A nanobody against a DUF3168 domain-containing protein

The starting design is a 112-residue nanobody set against a largely helical face of its target, a DUF3168 domain-containing protein from Lachnospiraceae. All structures and binding effects described here, however plausible, are computed rather than measured.

Target sequence: MEPQQMLFTYLLTALRGKGYSVYDGALPLEDTPYPFIYLGDSQTVDENRKQVVQGMVYQTIHIWHNKESQRGTVSTIVLDVKMVCRELERQSGWIFSECSSQILPDNTTNKPLMHAVIEAGFKF

Starting nanobody: EVQLVESGGGLVQAGGSLRLSCVASGIIVSEYMMAWYRQPPGNERDWVATIILELTFYADSVKGRFTVSRDNAKNTLYLQMNSLEPEDTATYYCWDFKNKIWGQGTLVTVSS

Modelled complex:
């Protein structure tokens, strides 16, 4: 079983099921409507154990919003991502590790953006 | 008490099909991540397929030939195996990731 692929596919499907625009691989087109979610890098960290493969799998999740009229929308999306992660924990017995998240302004364009980064980690 | 009981194994010629069943008690299979594994004779158990929600995942060796599914009314996990090959010969087990419970297994023998 490929933990990175399973986590990635689960998050993509579950977040789209909540009605979010979710992208992966190539960044979305320049005129993509806000808000949107981007599934970024994933990582698996294995521990060598004789009888059981154990490890952590991580998926970085990015959220962008243009901060127009919907204060707190980014915070709502962050909460939904965390809820999706807790549901995976409930069904799989994987342990959802502390998910670090930051909401920061992003000025890499000529317009201010809100950018949240979530590192979703699971011990399998 | 959680129990998983596999059935549907048997002898089949290469190119044939079988459907395996895993009947569960003590859990509701639709609420948990479930899997099929197989143990070829003299070898370790290998992962075959996983189902969580509506998502299915397959080992490369079985993609396109095997389909995992479940029937909530019967609380049963299925593995539909098509285009069987002699290398598919193994004892097949269902697995409950949450409770870490195996079934007893069902033997599939594929003859050339």
């Amino acid at each position: 079983m490929e933990p990175q692929q399973m986590l990635f596919t689960y998050l993509l499907t579950a977040l789209r099921g909540k009605g979010y625009s979710v992208y992966d691989g190539a960044l979305p087109l320049e005129d993509t409507p806000y808000p949107f979610i981007y599934l970024g890098d994933s990582q698996t960290v294995d521990e060598n154990r004789k009888q059981v493969v154990q490890g952590m799998v991580y998926q970085t999740i990015h959220i962008w919003h243009n901060k127009e009229s919907q204060r707190g929308t980014v915070s709502t999306i962050v909460l939904d991502v965390k809820m999706v992660c807790r549901e995976l924990e409930r069904q799989s017995g994987w342990i959802f590790s502390e998910c670090s998240s930051q909401i920061l302004p992003d000025n890499t364009t000529n317009k201010p953006l809100m950018h949240a980064v979530i590192e979703a980690g699971f011990k399998f | 008490e959680v129990q998983l009981v596999e059935s549907g194994g048997g002898l089949v010629q290469a190119g044939g099909s079988l459907r395996l069943s895993c009947v569960a008690s003590g859990i509701i299979v639709s609420e948990y991540m479930m899997a099929w594994y197989r143990q070829p004779p003299g070898n370790e158990r290998d992962w075959v397929a996983t189902i969580i929600l509506e998502l299915t995942f397959y080992a490369d060796s079985v993609k396109g030939r095997f389909t995992v599914s479940r029937d909530n009314a019967k609380n049963t996990l299925y593995l539909q195996m098509n285009s069987l090959e002699p290398e598919d010969t193994a004892t097949y087990y269902c697995w409950d990731f949450k409770n870490k419970i195996w079934g007893q297994g069902t033997l599939v023998t594929v003859s050339s």

Residues are numbered sequentially along each chain, not by an antibody scheme. The binder's CDR2 lies across the target helix bearing M6, T9, Y10 and T13, and reaches Q91 on a second helix. CDR1 makes backbone hydrogen bonds with target R90 and Q91. Framework W47 rests on target M1, while F97 in CDR3 touches both that methionine and target S92.

Step 1. F57P replaces a CDR2 phenylalanine that lies against target M6 and T9. The substitution is a predicted loss for binding. Proline touches only target M1; binder T50 picks up target M6, and binder M33 leaves target M1. Proline restricts the backbone and has no amide hydrogen, which may suit this position poorly.

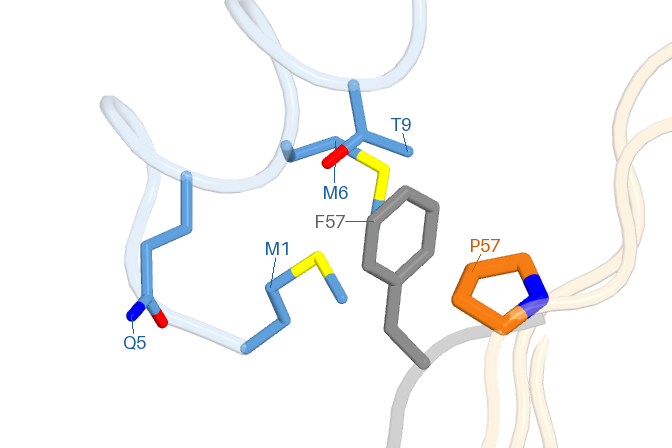
F57P near target M1, Q5, M6 and T9, with the old side chain gray, the new one orange and target residues blue. Throughout, dashed lines are the polar contacts of just the one model drawn; the text follows the consensus of the predictions, so the two can differ.

Step 2. I52H changes a CDR2 isoleucine nestled against target Y10 and Q91. Against the best design so far, it is predicted to lose heavily on binding. The variant cannot be placed reliably on the target. A plausible inference is that a rigid, polar ring fits badly in the space between the two helices.

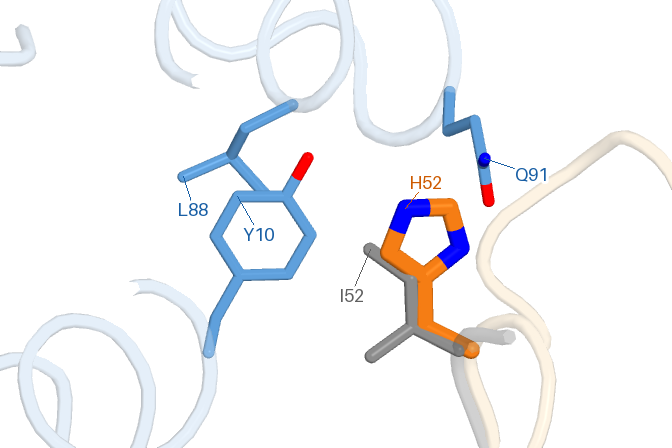
I52H, laid onto the earlier design's pose, with target Y10, L88 and Q91.

Step 3. T50S/I52Q alters two CDR2 residues, the threonine touching target M1 and the isoleucine touching target Y10 and Q91. The pair is expected to lower affinity sharply. No dependable binding geometry emerges. Serine gives up a methyl group and glutamine brings a longer, polar side chain, but their effects cannot be separated.

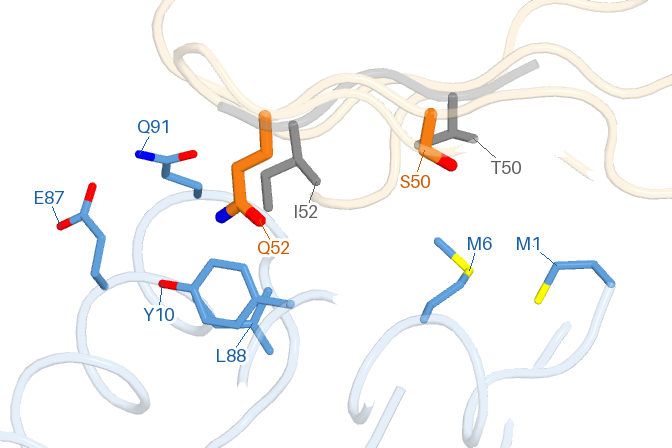
T50S/I52Q with target M1, M6, Y10, E87, L88 and Q91.

Step 4. M33Q/F57Y involves the CDR1 methionine, which contacts target M1, M6 and S92 and forms a backbone hydrogen bond with Q91, and the phenylalanine on target M6 and T9. It produces much looser predicted binding, and the arrangement of the complex is uncertain. Both substitutions put polar groups near target methionines, where shedding water may go unrewarded.

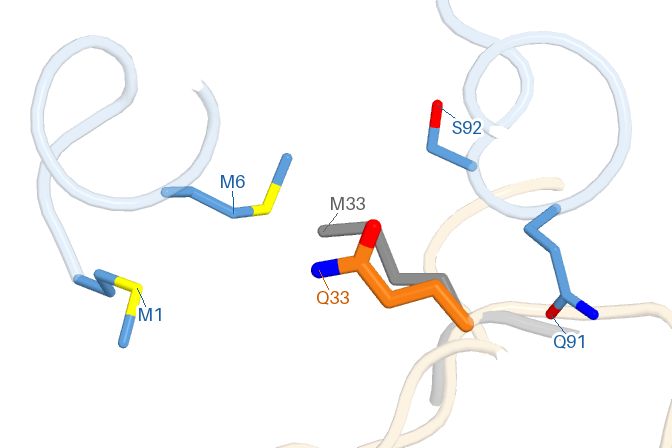
M33Q with target M1, M6, Q91 and S92.

Step 5. Y32F/L55F removes the hydroxyl from a CDR1 tyrosine beside target Q91 and enlarges a CDR2 leucine on target T9, Y10 and T13. This is a large computed loss for binding. With no trustworthy model of the complex, crowding at position 55 and the missing hydroxyl both remain possible causes.

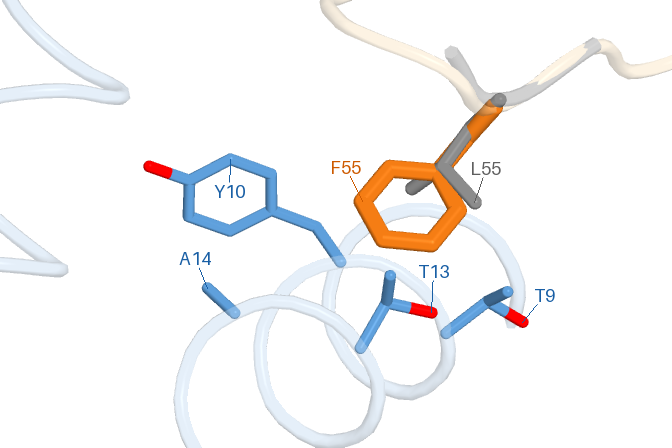
L55F, laid onto the earlier design's pose, with target T9, Y10, T13 and A14.

Step 6. L55A trims that same leucine on target T9, Y10 and T13. It roughly ties with the best design so far on predicted binding and is not kept. Alanine only grazes target T9 and T13, while binder L53 trades target Q91 for A14. The leucine's packing appears dispensable, perhaps because its neighbor compensates.

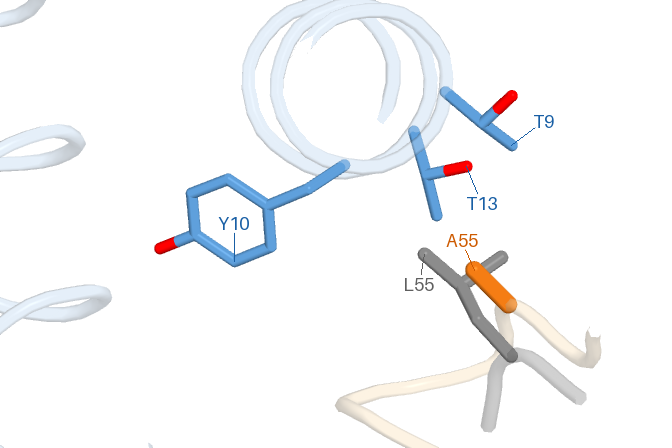
L55A with target T9, Y10 and T13.

Step 7. T50V/L55E makes the threonine by target M1 nonpolar and gives a charge to the position facing target T9, Y10 and T13. The pair is expected to lower affinity, and its placement on the target is unresolved. Glutamate would find no positive partner among those helix residues, though valine may share the responsibility.

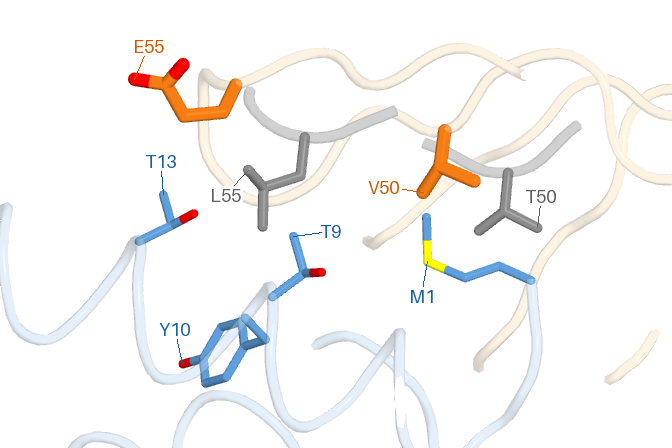
T50V/L55E with target M1, T9, Y10 and T13.

Step 8. E31T/F57V changes a CDR1 glutamate whose backbone hydrogen-bonds to target R90, and shrinks the phenylalanine on target M6 and T9. Modelled binding becomes far looser. The complex is too uncertain to supply new contacts, so the loss cannot be explained or assigned to either substitution.

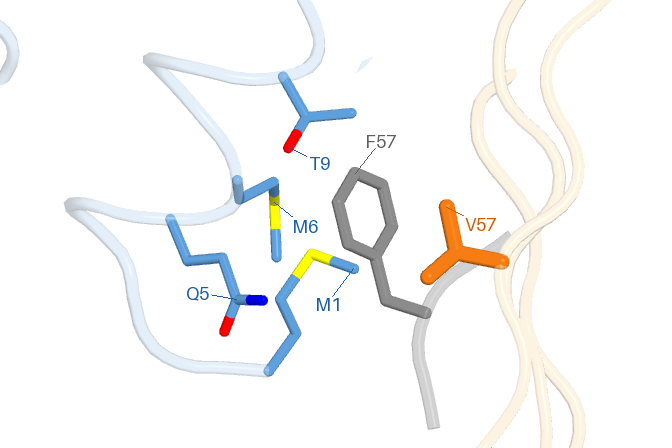
F57V with target M1, Q5, M6 and T9.

Step 9. Y32H puts a smaller ring in place of the tyrosine against target Q91. It is a predicted gain for binding and is carried forward. Histidine itself scarcely reaches Q91, but binder M33 now packs against that residue, I52 against target L88, and L53 against target E87. Binder E31 loses its bond to target R90, and binder M33 and F97 leave target M1. The benefit seems indirect: less bulk may let the loops settle onto the second helix.

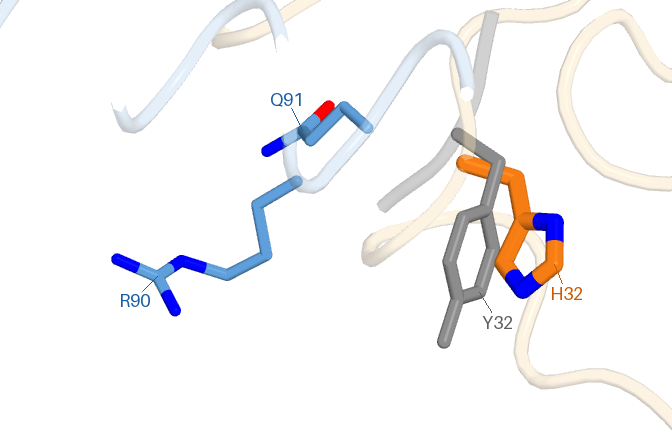
Y32H with target R90 and Q91.

Step 10. S30R lengthens a CDR1 serine that only brushes target Q91. Against the best design so far, now carrying H32, it is predicted to be about even on binding and is set aside. Arginine makes equally little contact, so its charge presumably finds no useful partner.

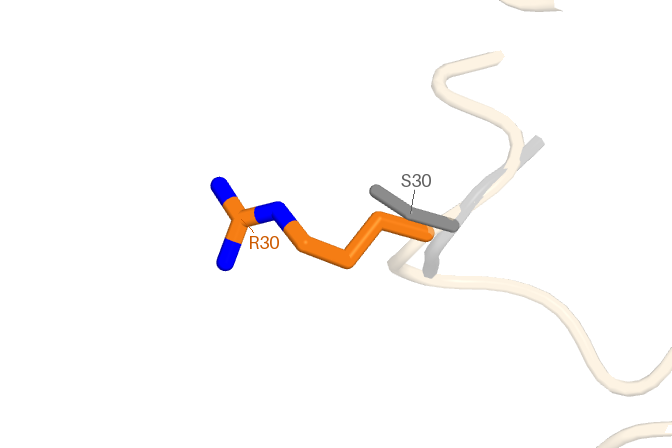
S30R, with no target residue close enough to be drawn.

Step 11. L55N/K98H replaces the leucine, now on target Y10 and T13, and a CDR3 lysine that hydrogen-bonds to the backbone of target R90, pairs backbone to backbone with S92 and touches G93. Affinity is expected to fall steeply. No reliable complex results. Histidine may lack lysine's reach, and asparagine may suit the helix surface poorly; the pair does not distinguish these explanations.

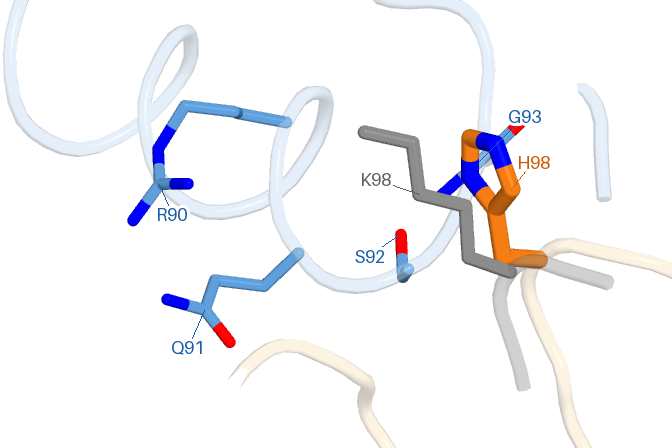
K98H with target R90, Q91, S92 and G93.

Step 12. S30N returns to the serine at the fringe of target Q91. It produces roughly equivalent predicted binding, and serine stays. Asparagine remains just as peripheral, which, together with the arginine result, suggests that this position contributes little.

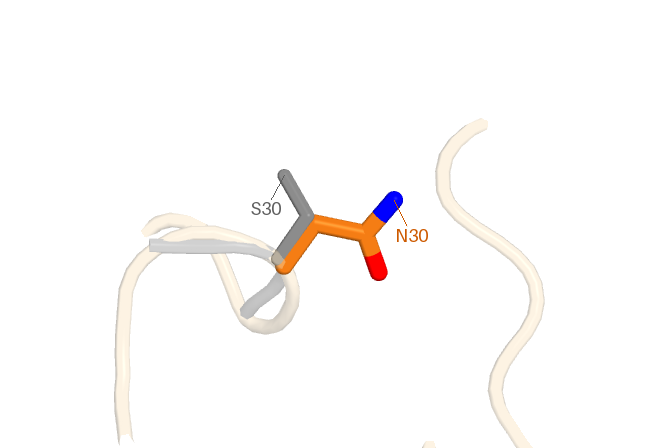
S30N, with no target residue near enough to appear.

Step 13. L55I/F97E exchanges the leucine on target Y10 and T13 for its isomer, and the CDR3 phenylalanine on target S92 for an acid. The pair is a computed gain for binding and joins the best design so far. I55 keeps both contacts and adds target A14. E97 stays against target S92 and accepts a hydrogen bond from target W94, while binder M33 loses its packing on target Q91. Either the broader nonpolar contact or the new bond could account for the gain.

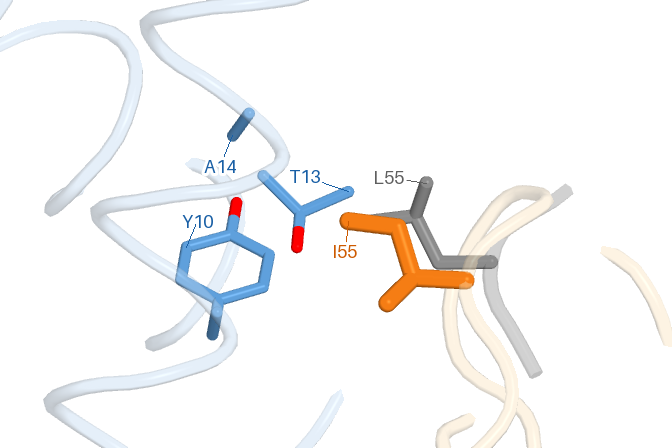
L55I with target Y10, T13 and A14.

Step 14. I52T/F57V shrinks the isoleucine on target Y10, L88 and Q91 and the phenylalanine, which by now touches target M1, M6, T9 and Y10. The pair is predicted to win on binding and is carried forward. T52 retains only target Y10, and V57 only target M1. Binder E54 now packs against and hydrogen-bonds to target Y10, and binder T50 reaches target M6. Binder L53, I55 and K98 give up packing on target E87, A14 and Q91, respectively. Smaller side chains may allow CDR2 to reseat. Since F57V also appears in the unfavorable pair of step 8, its value may depend on its surroundings.

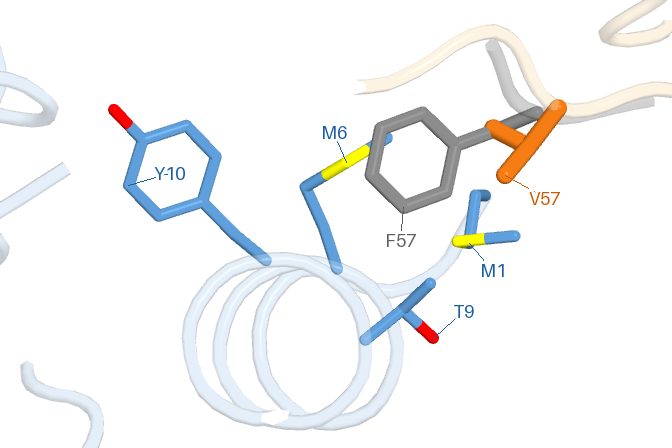
F57V with target M1, M6, T9 and Y10.

Step 15. I55L/V57F restores two starting residues, replacing the isoleucine on target Y10 and T13 and the valine on target M1. It is expected to lower affinity and is dropped. L55 adds target A14, F57 spreads over target T9, Y10 and T13, and binder Y37 bonds to the backbone of target M1. However, binder E54 loses its bond to target Y10, M33 leaves target M6, and L53 stops packing on target Q91. The added bulk seems to displace more useful interactions than it creates.

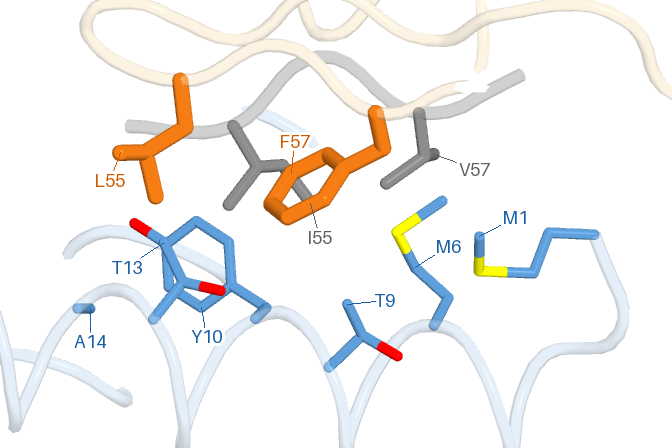
I55L/V57F with target M1, M6, T9, Y10, T13 and A14.

Step 16. T50E places an acid where threonine meets target M6. Compared with the best design so far, it produces far looser predicted binding. E50 still touches target M6, and binder T52, L53 and I55 gain target Q91, E87 and A14, respectively. Binder E54 escapes the like charge of target E87 but loses both its packing and its bond with target Y10. The likely costs are an unpaired charge against methionine and the disturbance of CDR2.

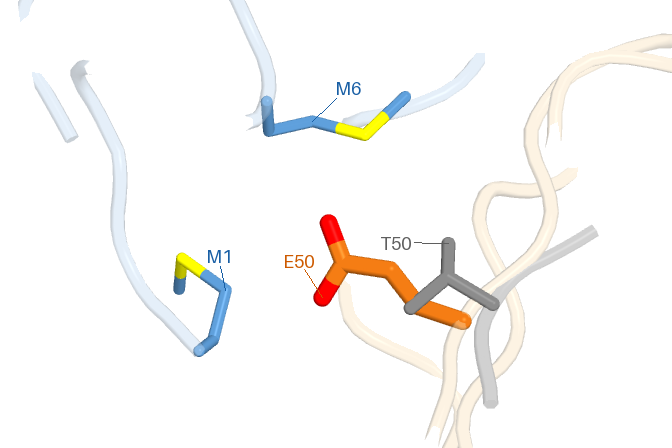
T50E with target M1 and M6.

The best design overall is that of step 14, carrying Y32H/I52T/L55I/F57V/F97E. Its interface is modelled with confidence, and it is predicted to bind far better than the start.

Final nanobody: EVQLVESGGGLVQAGGSLRLSCVASGIIVSEHMMAWYRQPPGNERDWVATITLEITVYADSVKGRFTVSRDNAKNTLYLQMNSLEPEDTATYYCWDEKNKIWGQGTLVTVSS

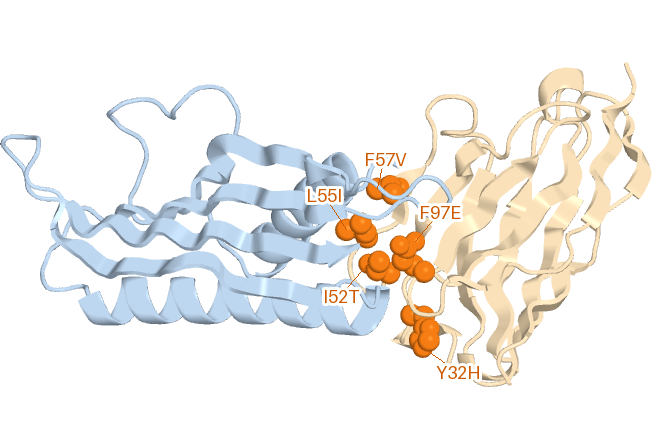
The final complex, with the target pale blue, the binder pale orange and the side chains that differ from the start as orange spheres.

On this target, the predictions favor compact, uncharged side chains over the methionines and the first helix. Binder M33 and T50 cover target M6, W47 and V57 meet target M1, and T52 and I55 rest on target Y10, the latter also reaching T13.

They also favor hydrogen bonds around that packing. The backbones of binder M33 and L53 engage target Q91, and binder E54 bonds to target Y10 and Q91 despite lying close to target E87. In CDR3, the acid at 97 pairs with target W94, while K98 bonds to the backbone at target R90 and S92. Histidine is preferred to tyrosine at binder position 32, and position 30 tolerates both alternatives tried.

The clearest things to avoid, by these predictions, are glutamate at binder position 50, histidine at 52 and proline at 57. Glutamine at 33 or 52, phenylalanine, glutamate or asparagine at 55, and histidine at 98 also warrant caution, though each is tested only in a pair.